# Reading a nanobody interface, mutation by mutation

The target is an anti-sigma factor antagonist from Parabacteroides: MEVVIDQKGEETVIKIKGRLDTNTARECEEKVLPVWENPGVKVCVDCSDLEYVSSAGLRLFLILQKMTTAKKGSLRLIGMRNVVRETFSLTGFNALFKIEDVK

The starting binder is a nanobody (VHH): EVQLVESGGGVVQPGGSLRLSCAASGFTISNSWLYWYRQAAGIERELIASIYEDDFTMYVDSVKGRFTISRDNSENTMYLQMNSLRAEDTGLYYCATLRETYHRSYLVWGQGTLVTVSS

Backbone model:
């Protein structure tokens, strides 16, 4: 699992690569937490190289949403692959996030 | 075998309260994603609340502040406390748990318990 954080204008882009499972989700959380330091943060999570999300990975996404709400920011998810999208659909999570696809 | 059995549904007046139970067997709930869903007539089943490890919880906006999800690990049972009930809360309430393999995830569902909020 690898995470890359880049500032693109007023939006912070977090790209997550590989698998989000118990150990990697905690590692990812620690690396991305500083992004929500300031109020009003605009975050885009690039899921185009995200291969799989386990139960721990789902918790991570909810933490990101909770941090975003607490800071009155915005959060959108892009590039979600079919396996991850299926998991979000199965659990009802797709209704909780702004998910944008590039076709 | 993983099984979930809901109970506690019934008929209640608007503004009233109900407590639903979800008894689990075949697995330990302390390490699992657990969900409450509901299904009104003519509508797709919708997620309303979830709970995970360390009582990490989530609620959809329509129930936030009125419903409380909880669990008792010693009884292997999840609960949904529903307060300030409204007519739109009427429906079948399901509990579910997320199961996963290395490559995929799937839900195991209970049978549902009916909640009717009648004016």
């Amino acid at each position: 699992m690898e995470v890359v954080i880049d500032q693109k204008g007023e939006e912070t882009v977090i790209k997550i690569k590989g698998r989000l499972d118990t150990n990697t989700a905690r590692e990812c959380e620690e690396k991305v937490l500083p992004v929500w330091e300031n109020p009003g943060v605009k975050v885009c999570v690039d899921c185009s190289d995200l291969e799989y999300v386990s139960s721990a990975g789902l918790r991570l996404f909810l933490i990101l949403q909770k941090m975003t709400t607490a800071k009155k920011g915005s959060l959108r998810l892009i590039g979600m692959r079919n396996v991850v999208r299926e998991t979000f659909s199965l659990t009802g999570f797709n209704a909780l996030f702004k998910i944008e696809d590039v076709k | 075998e993983v099984q979930l059995v809901e109970s506690g549904g019934g008929v209640v007046q608007p503004g009233g309260s109900l407590r639903l139970s979800c008894a689990a067997s075949g697995f330990t709930i302390s390490n699992s994603w657990l969900y409450w869903y509901r299904q009104a007539a003519g509508i797709e089943r919708e997620l309303i609340a979830s709970i995970y490890e360390d009582d990490f919880t989530m609620y959809v906006d329509s129930v936030k502040g009125r419903f409380t999800i909880s669990r008792d690990n010693s009884e292997n049972t999840m609960y949904l406390q529903m307060n300030s009930l409204r007519a739109e809360d009427t429906g079948l309430y399901y509990c579910a748990t997320l199961r996963e393999t290395y490559h995929r995830s799937y839900l195991v569902w209970g049978q549902g318990t009916l909640v009717t909020v009648s004016s």

The site is largely helical. The target offers hydrophobic surface at Leu58, Leu62, Leu90, Phe93 and Leu96, positive charges at Arg19, Arg59 and Lys66, and hydrogen-bonding groups at Tyr52, Ser55 and Thr91. Numbering runs sequentially along each chain, without an antibody scheme.

All structures and outcomes here are computed predictions, not measurements. Each round mutates the baseline, the best binder so far.

## 1. p.Tyr52Ser and p.Leu98Thr

Binder Tyr52, in CDR2, rests against target Ser55 and Arg59, while Leu98, in CDR3, meets target Thr91. In the model, the pair of mutations appears to impair binding. No reliable pose emerges, so lost packing is only a plausible cause, and neither mutation can be singled out.

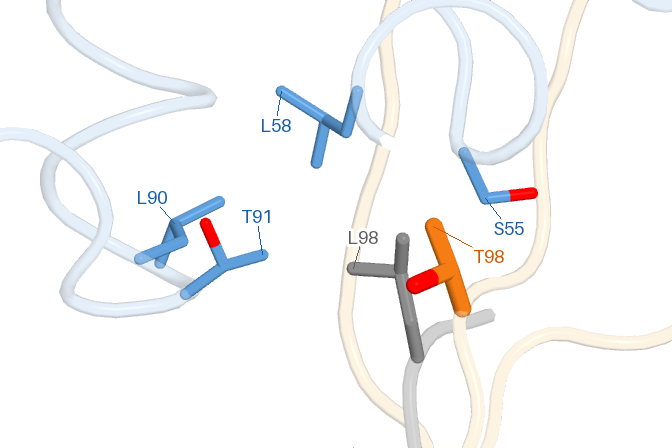
The p.Leu98Thr site, with the old side chain gray, the new one orange, and target Ser55, Leu58, Leu90 and Thr91 blue. In every panel, a dashed line is a polar contact in that particular model; the description keeps to bonds found in a majority of the models.

## 2. p.Ser50Thr and p.Tyr102Arg

Ser50, in CDR2, has no stable contact, while Tyr102, in CDR3, lies against target Arg19 and hydrogen-bonds to it through its own backbone. This variant shows essentially no change in predicted affinity and is set aside. Both new residues only graze the target. Binder Ser105 also loses its hydrogen bond to target Tyr52, at no evident cost.

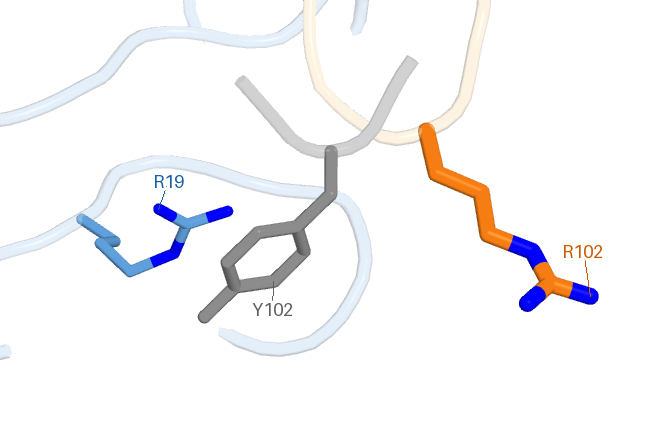
The p.Tyr102Arg site beside target Arg19.

## 3. p.Ser105Leu

Ser105, in CDR3, hydrogen-bonds to target Tyr52. Carrying p.Ser105Leu, the binder is predicted to interact far more strongly, and it becomes the baseline.

Leu105 brushes target Val53, Ser55, Leu58, Thr87 and Leu90, and the pose shifts. Binder Tyr35 gains a hydrogen bond to the backbone of target Thr91, and binder Tyr52 moves onto target Leu62. Since leucine's own contacts are light, the benefit may come largely from this reseating.

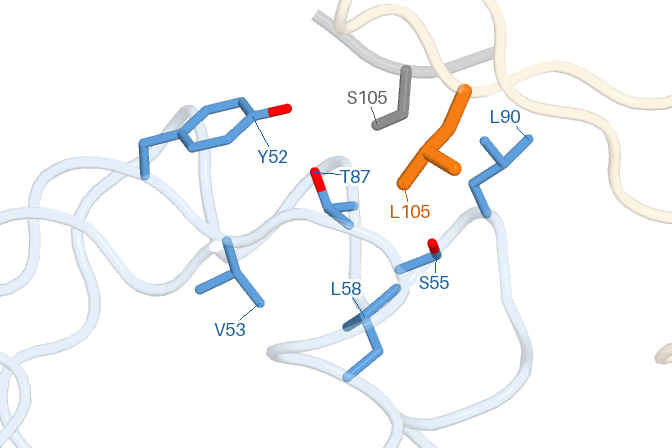
The p.Ser105Leu site among target Tyr52, Val53, Ser55, Leu58, Thr87 and Leu90.

## 4. p.Phe56Glu

Phe56, in CDR2, sits against target Lys66 and Leu96. In silico, the variant's affinity declines relative to the baseline. Glu56 forms a salt bridge with Lys66 but leaves Leu96, suggesting that the ion pair does not repay the lost hydrophobic contact.

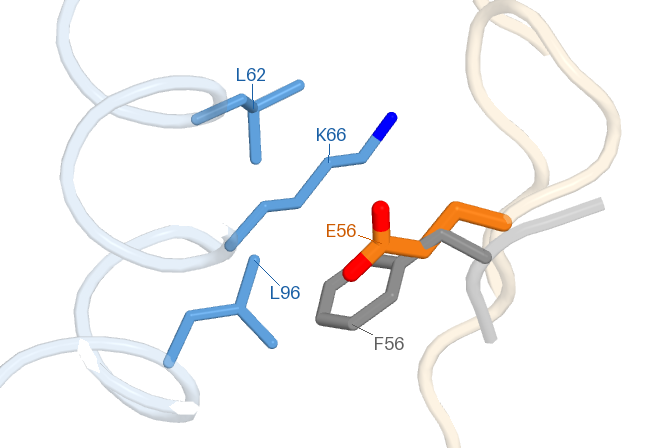
The p.Phe56Glu site with target Leu62, Lys66 and Leu96.

## 5. p.Tyr106Trp

Tyr106, in CDR3, only skims target Leu90. The mutation appears to have no effect on modelled binding and is not kept. Tryptophan makes the same faint contact, so its larger ring probably finds nothing more to cover.

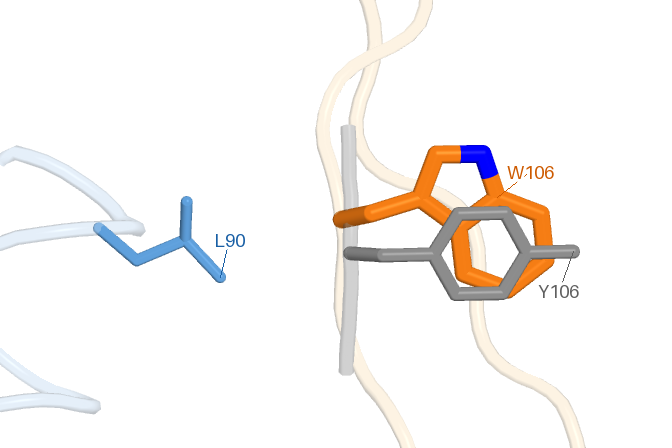
The p.Tyr106Trp site near target Leu90.

## 6. p.Trp33Leu and p.Glu53Ala

Trp33, in CDR1, contacts target Leu58, Arg59, Leu62, Thr91 and Phe93, and Glu53, in CDR2, forms a salt bridge with that arginine. Assessed against the target, the variant shows a large loss in predicted affinity. Leu33 retains only Leu62 and Phe93 as partners, and Ala53 has no lasting contact. Reduced packing, the missing charge or both could be responsible.

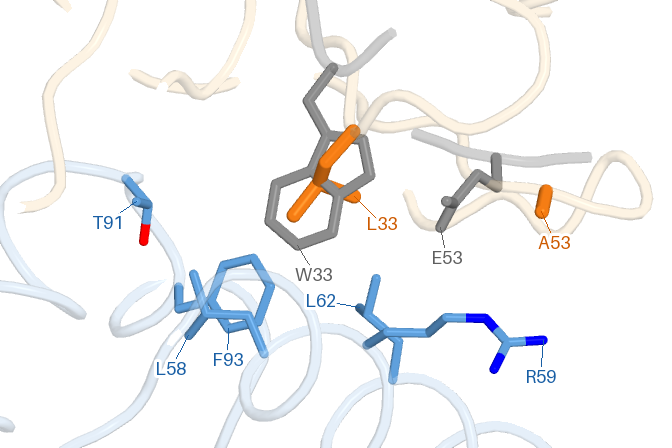
The p.Trp33Leu and p.Glu53Ala sites with target Leu58, Arg59, Leu62, Thr91 and Phe93.

## 7. p.Glu53Gln

Binder Glu53, the partner of target Arg59, now changes alone. With glutamine there, the computed interaction is far weaker than the baseline's. Gln53 makes no consistent contact, and the pose shifts. Glutamine is similar in size to glutamate but neutral, so charge is probably what matters here.

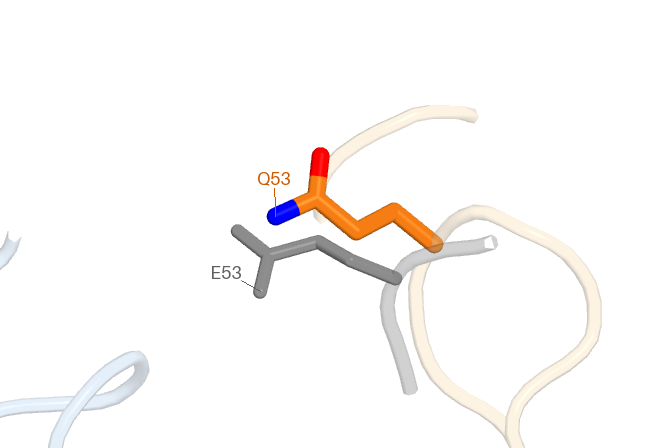
The p.Glu53Gln site, with the old binder laid onto the new pose.

## 8. p.Tyr52Trp

In the baseline, binder Tyr52 lies against target Leu62, Phe93 and Leu96 and hydrogen-bonds to the backbone of target Thr91. The variant's computed affinity falls below the baseline's. Trp52 keeps Phe93 and Leu96 but loses Leu62 and the hydrogen bond. A bigger ring apparently cannot replace tyrosine's shape and hydroxyl.

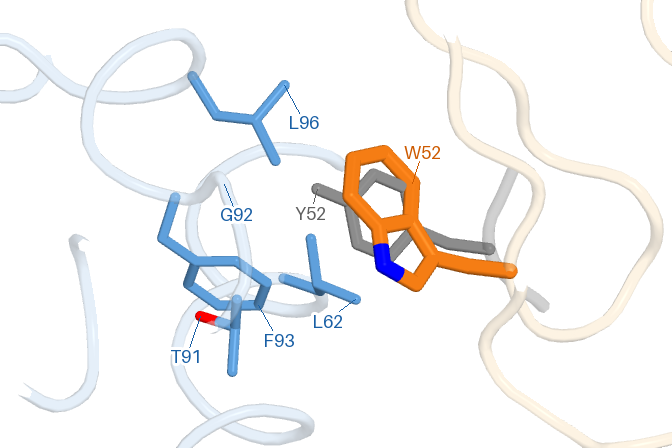
The p.Tyr52Trp site with target Leu62, Thr91, Gly92, Phe93 and Leu96.

## 9. p.Glu100Gln

Glu100, in CDR3, hydrogen-bonds to the side chain and backbone of target Ser55. The mutation appears to leave predicted binding unchanged, and glutamate stays. Gln100 still bonds to the serine side chain, suggesting that hydrogen bonding matters more than charge at this position.

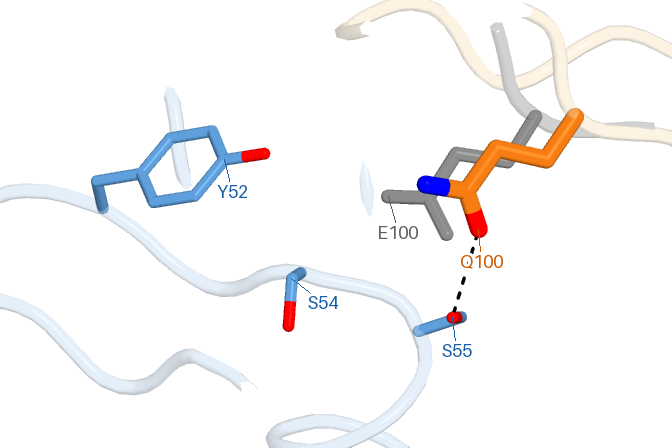
The p.Glu100Gln site with target Tyr52, Ser54 and Ser55.

## 10. p.Trp33Phe

Binder Trp33 spans target Leu58, Arg59, Leu62, Thr91 and Phe93. The phenylalanine variant shows a gain in predicted affinity and becomes the baseline.

Phe33 keeps all those partners except Thr91. New hydrogen bonds link the backbone of binder Asn31 to target Arg59, and binder Glu100 to target Tyr52. The smaller ring may let other residues settle while still covering the hydrophobic patch.

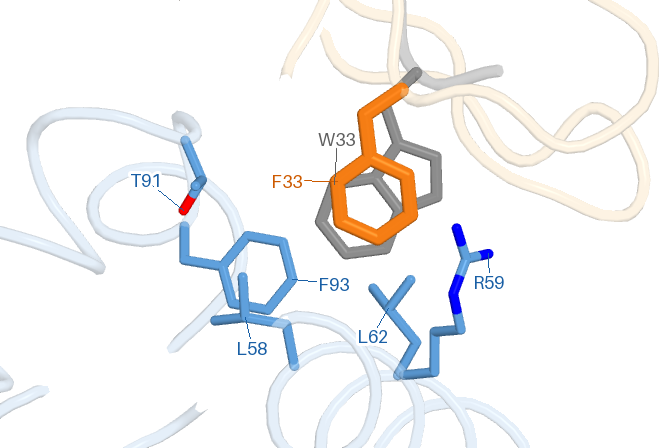
The p.Trp33Phe site with target Leu58, Arg59, Leu62, Thr91 and Phe93.

## 11. p.Tyr52Asn

Binder Tyr52 still bonds to the target's Thr91 backbone and covers Leu62, Phe93 and Leu96. Carrying p.Tyr52Asn, the binder forms a far weaker predicted interaction. The pose is too uncertain to read, though a short polar side chain would plausibly suit this hydrophobic surface poorly.

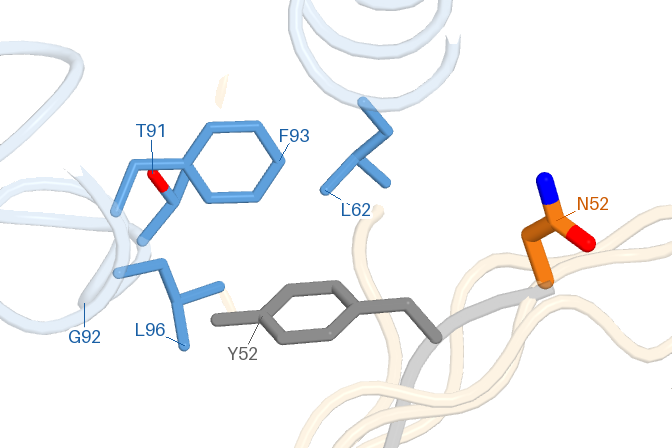
The p.Tyr52Asn site with target Leu62, Thr91, Gly92, Phe93 and Leu96.

## 12. p.His103Val

His103, in CDR3, hydrogen-bonds to target Arg19 and, through its backbone, to target Tyr52. In silico, the variant's affinity is on par with the baseline, which stands. Val103 only grazes that tyrosine, and binder Glu100 loses its bond to it. The contacts do not explain why these losses are tolerated.

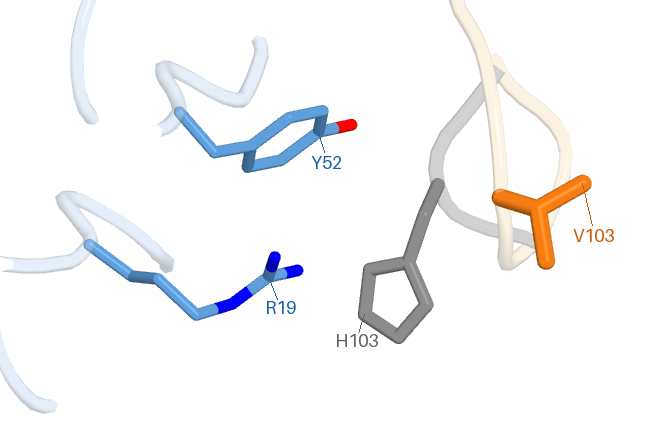
The p.His103Val site with target Arg19 and Tyr52.

## 13. p.Leu105Phe

Binder Leu105 lightly touches target Val53, Ser54, Ser55, Leu58, Thr87 and Leu90. The mutation appears to make no difference to modelled binding, so leucine stays. Phe105 presses more closely on Ser54, Ser55, Leu58 and Thr87, suggesting that either hydrophobic residue suffices and closer contact adds little.

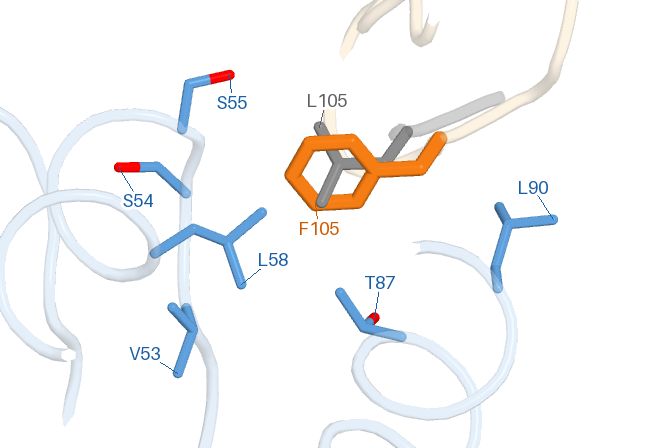
The p.Leu105Phe site among target Val53, Ser54, Ser55, Leu58, Thr87 and Leu90.

## 14. p.Tyr35Gln

Tyr35, in CDR1, leans on target Thr91 and hydrogen-bonds to its backbone. This variant shows a large loss in computed affinity. Gln35 keeps the bond but loses the packing, the pose shifts, and binder Tyr52 loses its own bond to Thr91. The ring probably helps hold the binder in register.

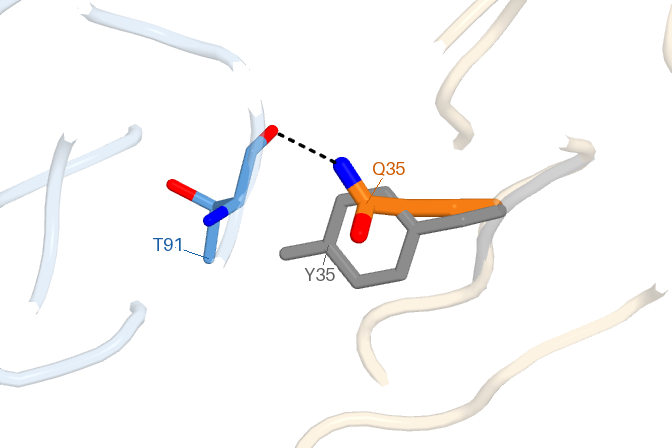
The p.Tyr35Gln site by target Thr91, with the old binder laid onto the new pose.

## 15. p.Leu98Lys

Binder Leu98 nestles against target Leu90 and Thr91. With lysine there, the interaction is expected to be far weaker than the baseline's. Lys98 hydrogen-bonds to target Ser55 and touches Leu58 and Thr91, but it leaves Leu90 and brings a positive charge near target Arg59. Repulsion and lost packing likely outweigh the new bond.

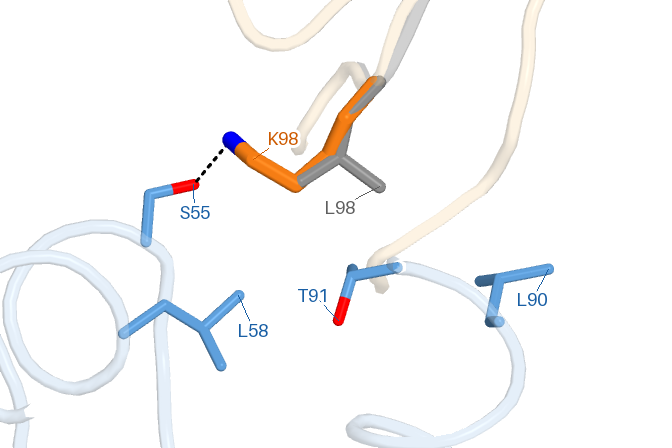
The p.Leu98Lys site with target Ser55, Leu58, Leu90 and Thr91.

## 16. p.Tyr52Met

Binder Tyr52 combines contact with target Leu62, Phe93 and Leu96 and a bond to the Thr91 backbone. In silico, the variant's affinity drops far below the baseline's. Met52 reaches only Leu62 and Phe93, while binder Tyr35 loses its bond to target Thr91 and binder Asp54 its salt bridge to target Lys66. Hydrophobicity alone seems insufficient here.

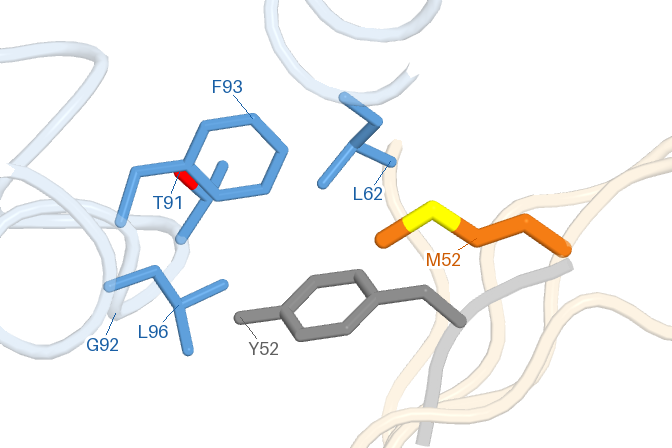
The p.Tyr52Met site with target Leu62, Thr91, Gly92, Phe93 and Leu96.

## 17. p.Met58Trp and p.His103Glu

Met58, in CDR2, covers target Ala95 and Leu96, while binder His103 bonds to target Arg19 and Tyr52. Together, the mutations appear to improve predicted binding, and both enter the baseline.

Trp58 meets the same partners with a broader surface. Glu103 forms a salt bridge with Arg19 and rests against target Tyr52, keeping the backbone hydrogen bond. Either mutation could supply the gain, since neither is tested alone.

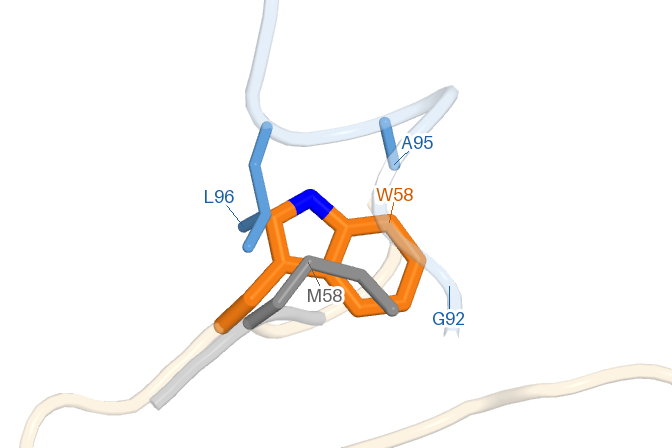
The p.Met58Trp site with target Gly92, Ala95 and Leu96.

## 18. p.Glu100His

Binder Glu100 now hydrogen-bonds to target Tyr52 and Ser55 and fits against Ser54 and Ser55. The histidine variant shows a large loss in predicted affinity. His100 holds no stable contact, and binder Glu103 loses its backbone bond to target Tyr52. The ring probably cannot place its polar atoms where flexible glutamate or glutamine can.

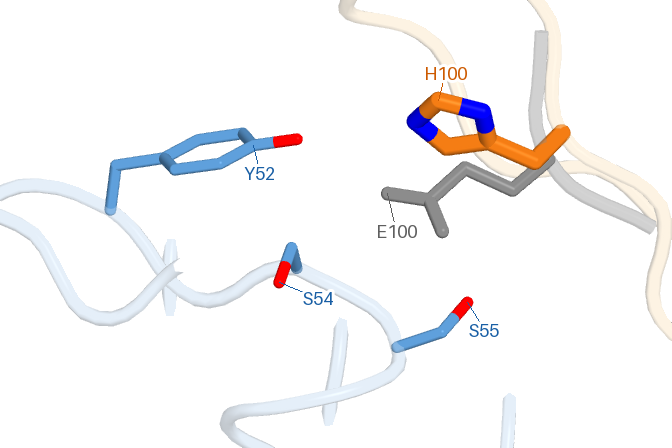
The p.Glu100His site with target Tyr52, Ser54 and Ser55.

## The resulting design

The best design carries p.Trp33Phe, p.Met58Trp, p.His103Glu and p.Ser105Leu. Its interface is modelled with confidence, and it is predicted to bind far better than the starting nanobody.

Its sequence is: EVQLVESGGGVVQPGGSLRLSCAASGFTISNSFLYWYRQAAGIERELIASIYEDDFTWYVDSVKGRFTISRDNSENTMYLQMNSLRAEDTGLYYCATLRETYERLYLVWGQGTLVTVSS

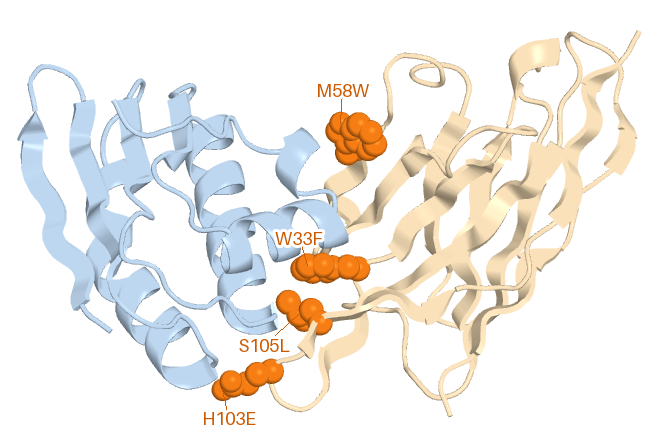
The whole final complex, with the target pale blue, the binder pale orange and the changed side chains as orange spheres.

## What this target wants

The predictions favor well-fitted aromatic rings over the target's hydrophobic face: phenylalanine at binder position 33, and tyrosines at 35 and 52 that also bond to the backbone of target Thr91. Binder Phe56 and Leu98 extend the nonpolar contact, and position 105 does best with leucine or phenylalanine.

Among polar contacts, they favor glutamate at binder position 53, facing target Arg59, and glutamate or glutamine at 100, facing target Ser55. Binder Trp58 and Glu103 are supported as a pair.

On the binder, the predictions argue against replacing Tyr52, removing the ring at 35, neutralizing 53, or introducing glutamate at 56, lysine at 98 or histidine at 100. At this site, a new polar contact appears to be a poor trade for established hydrophobic packing.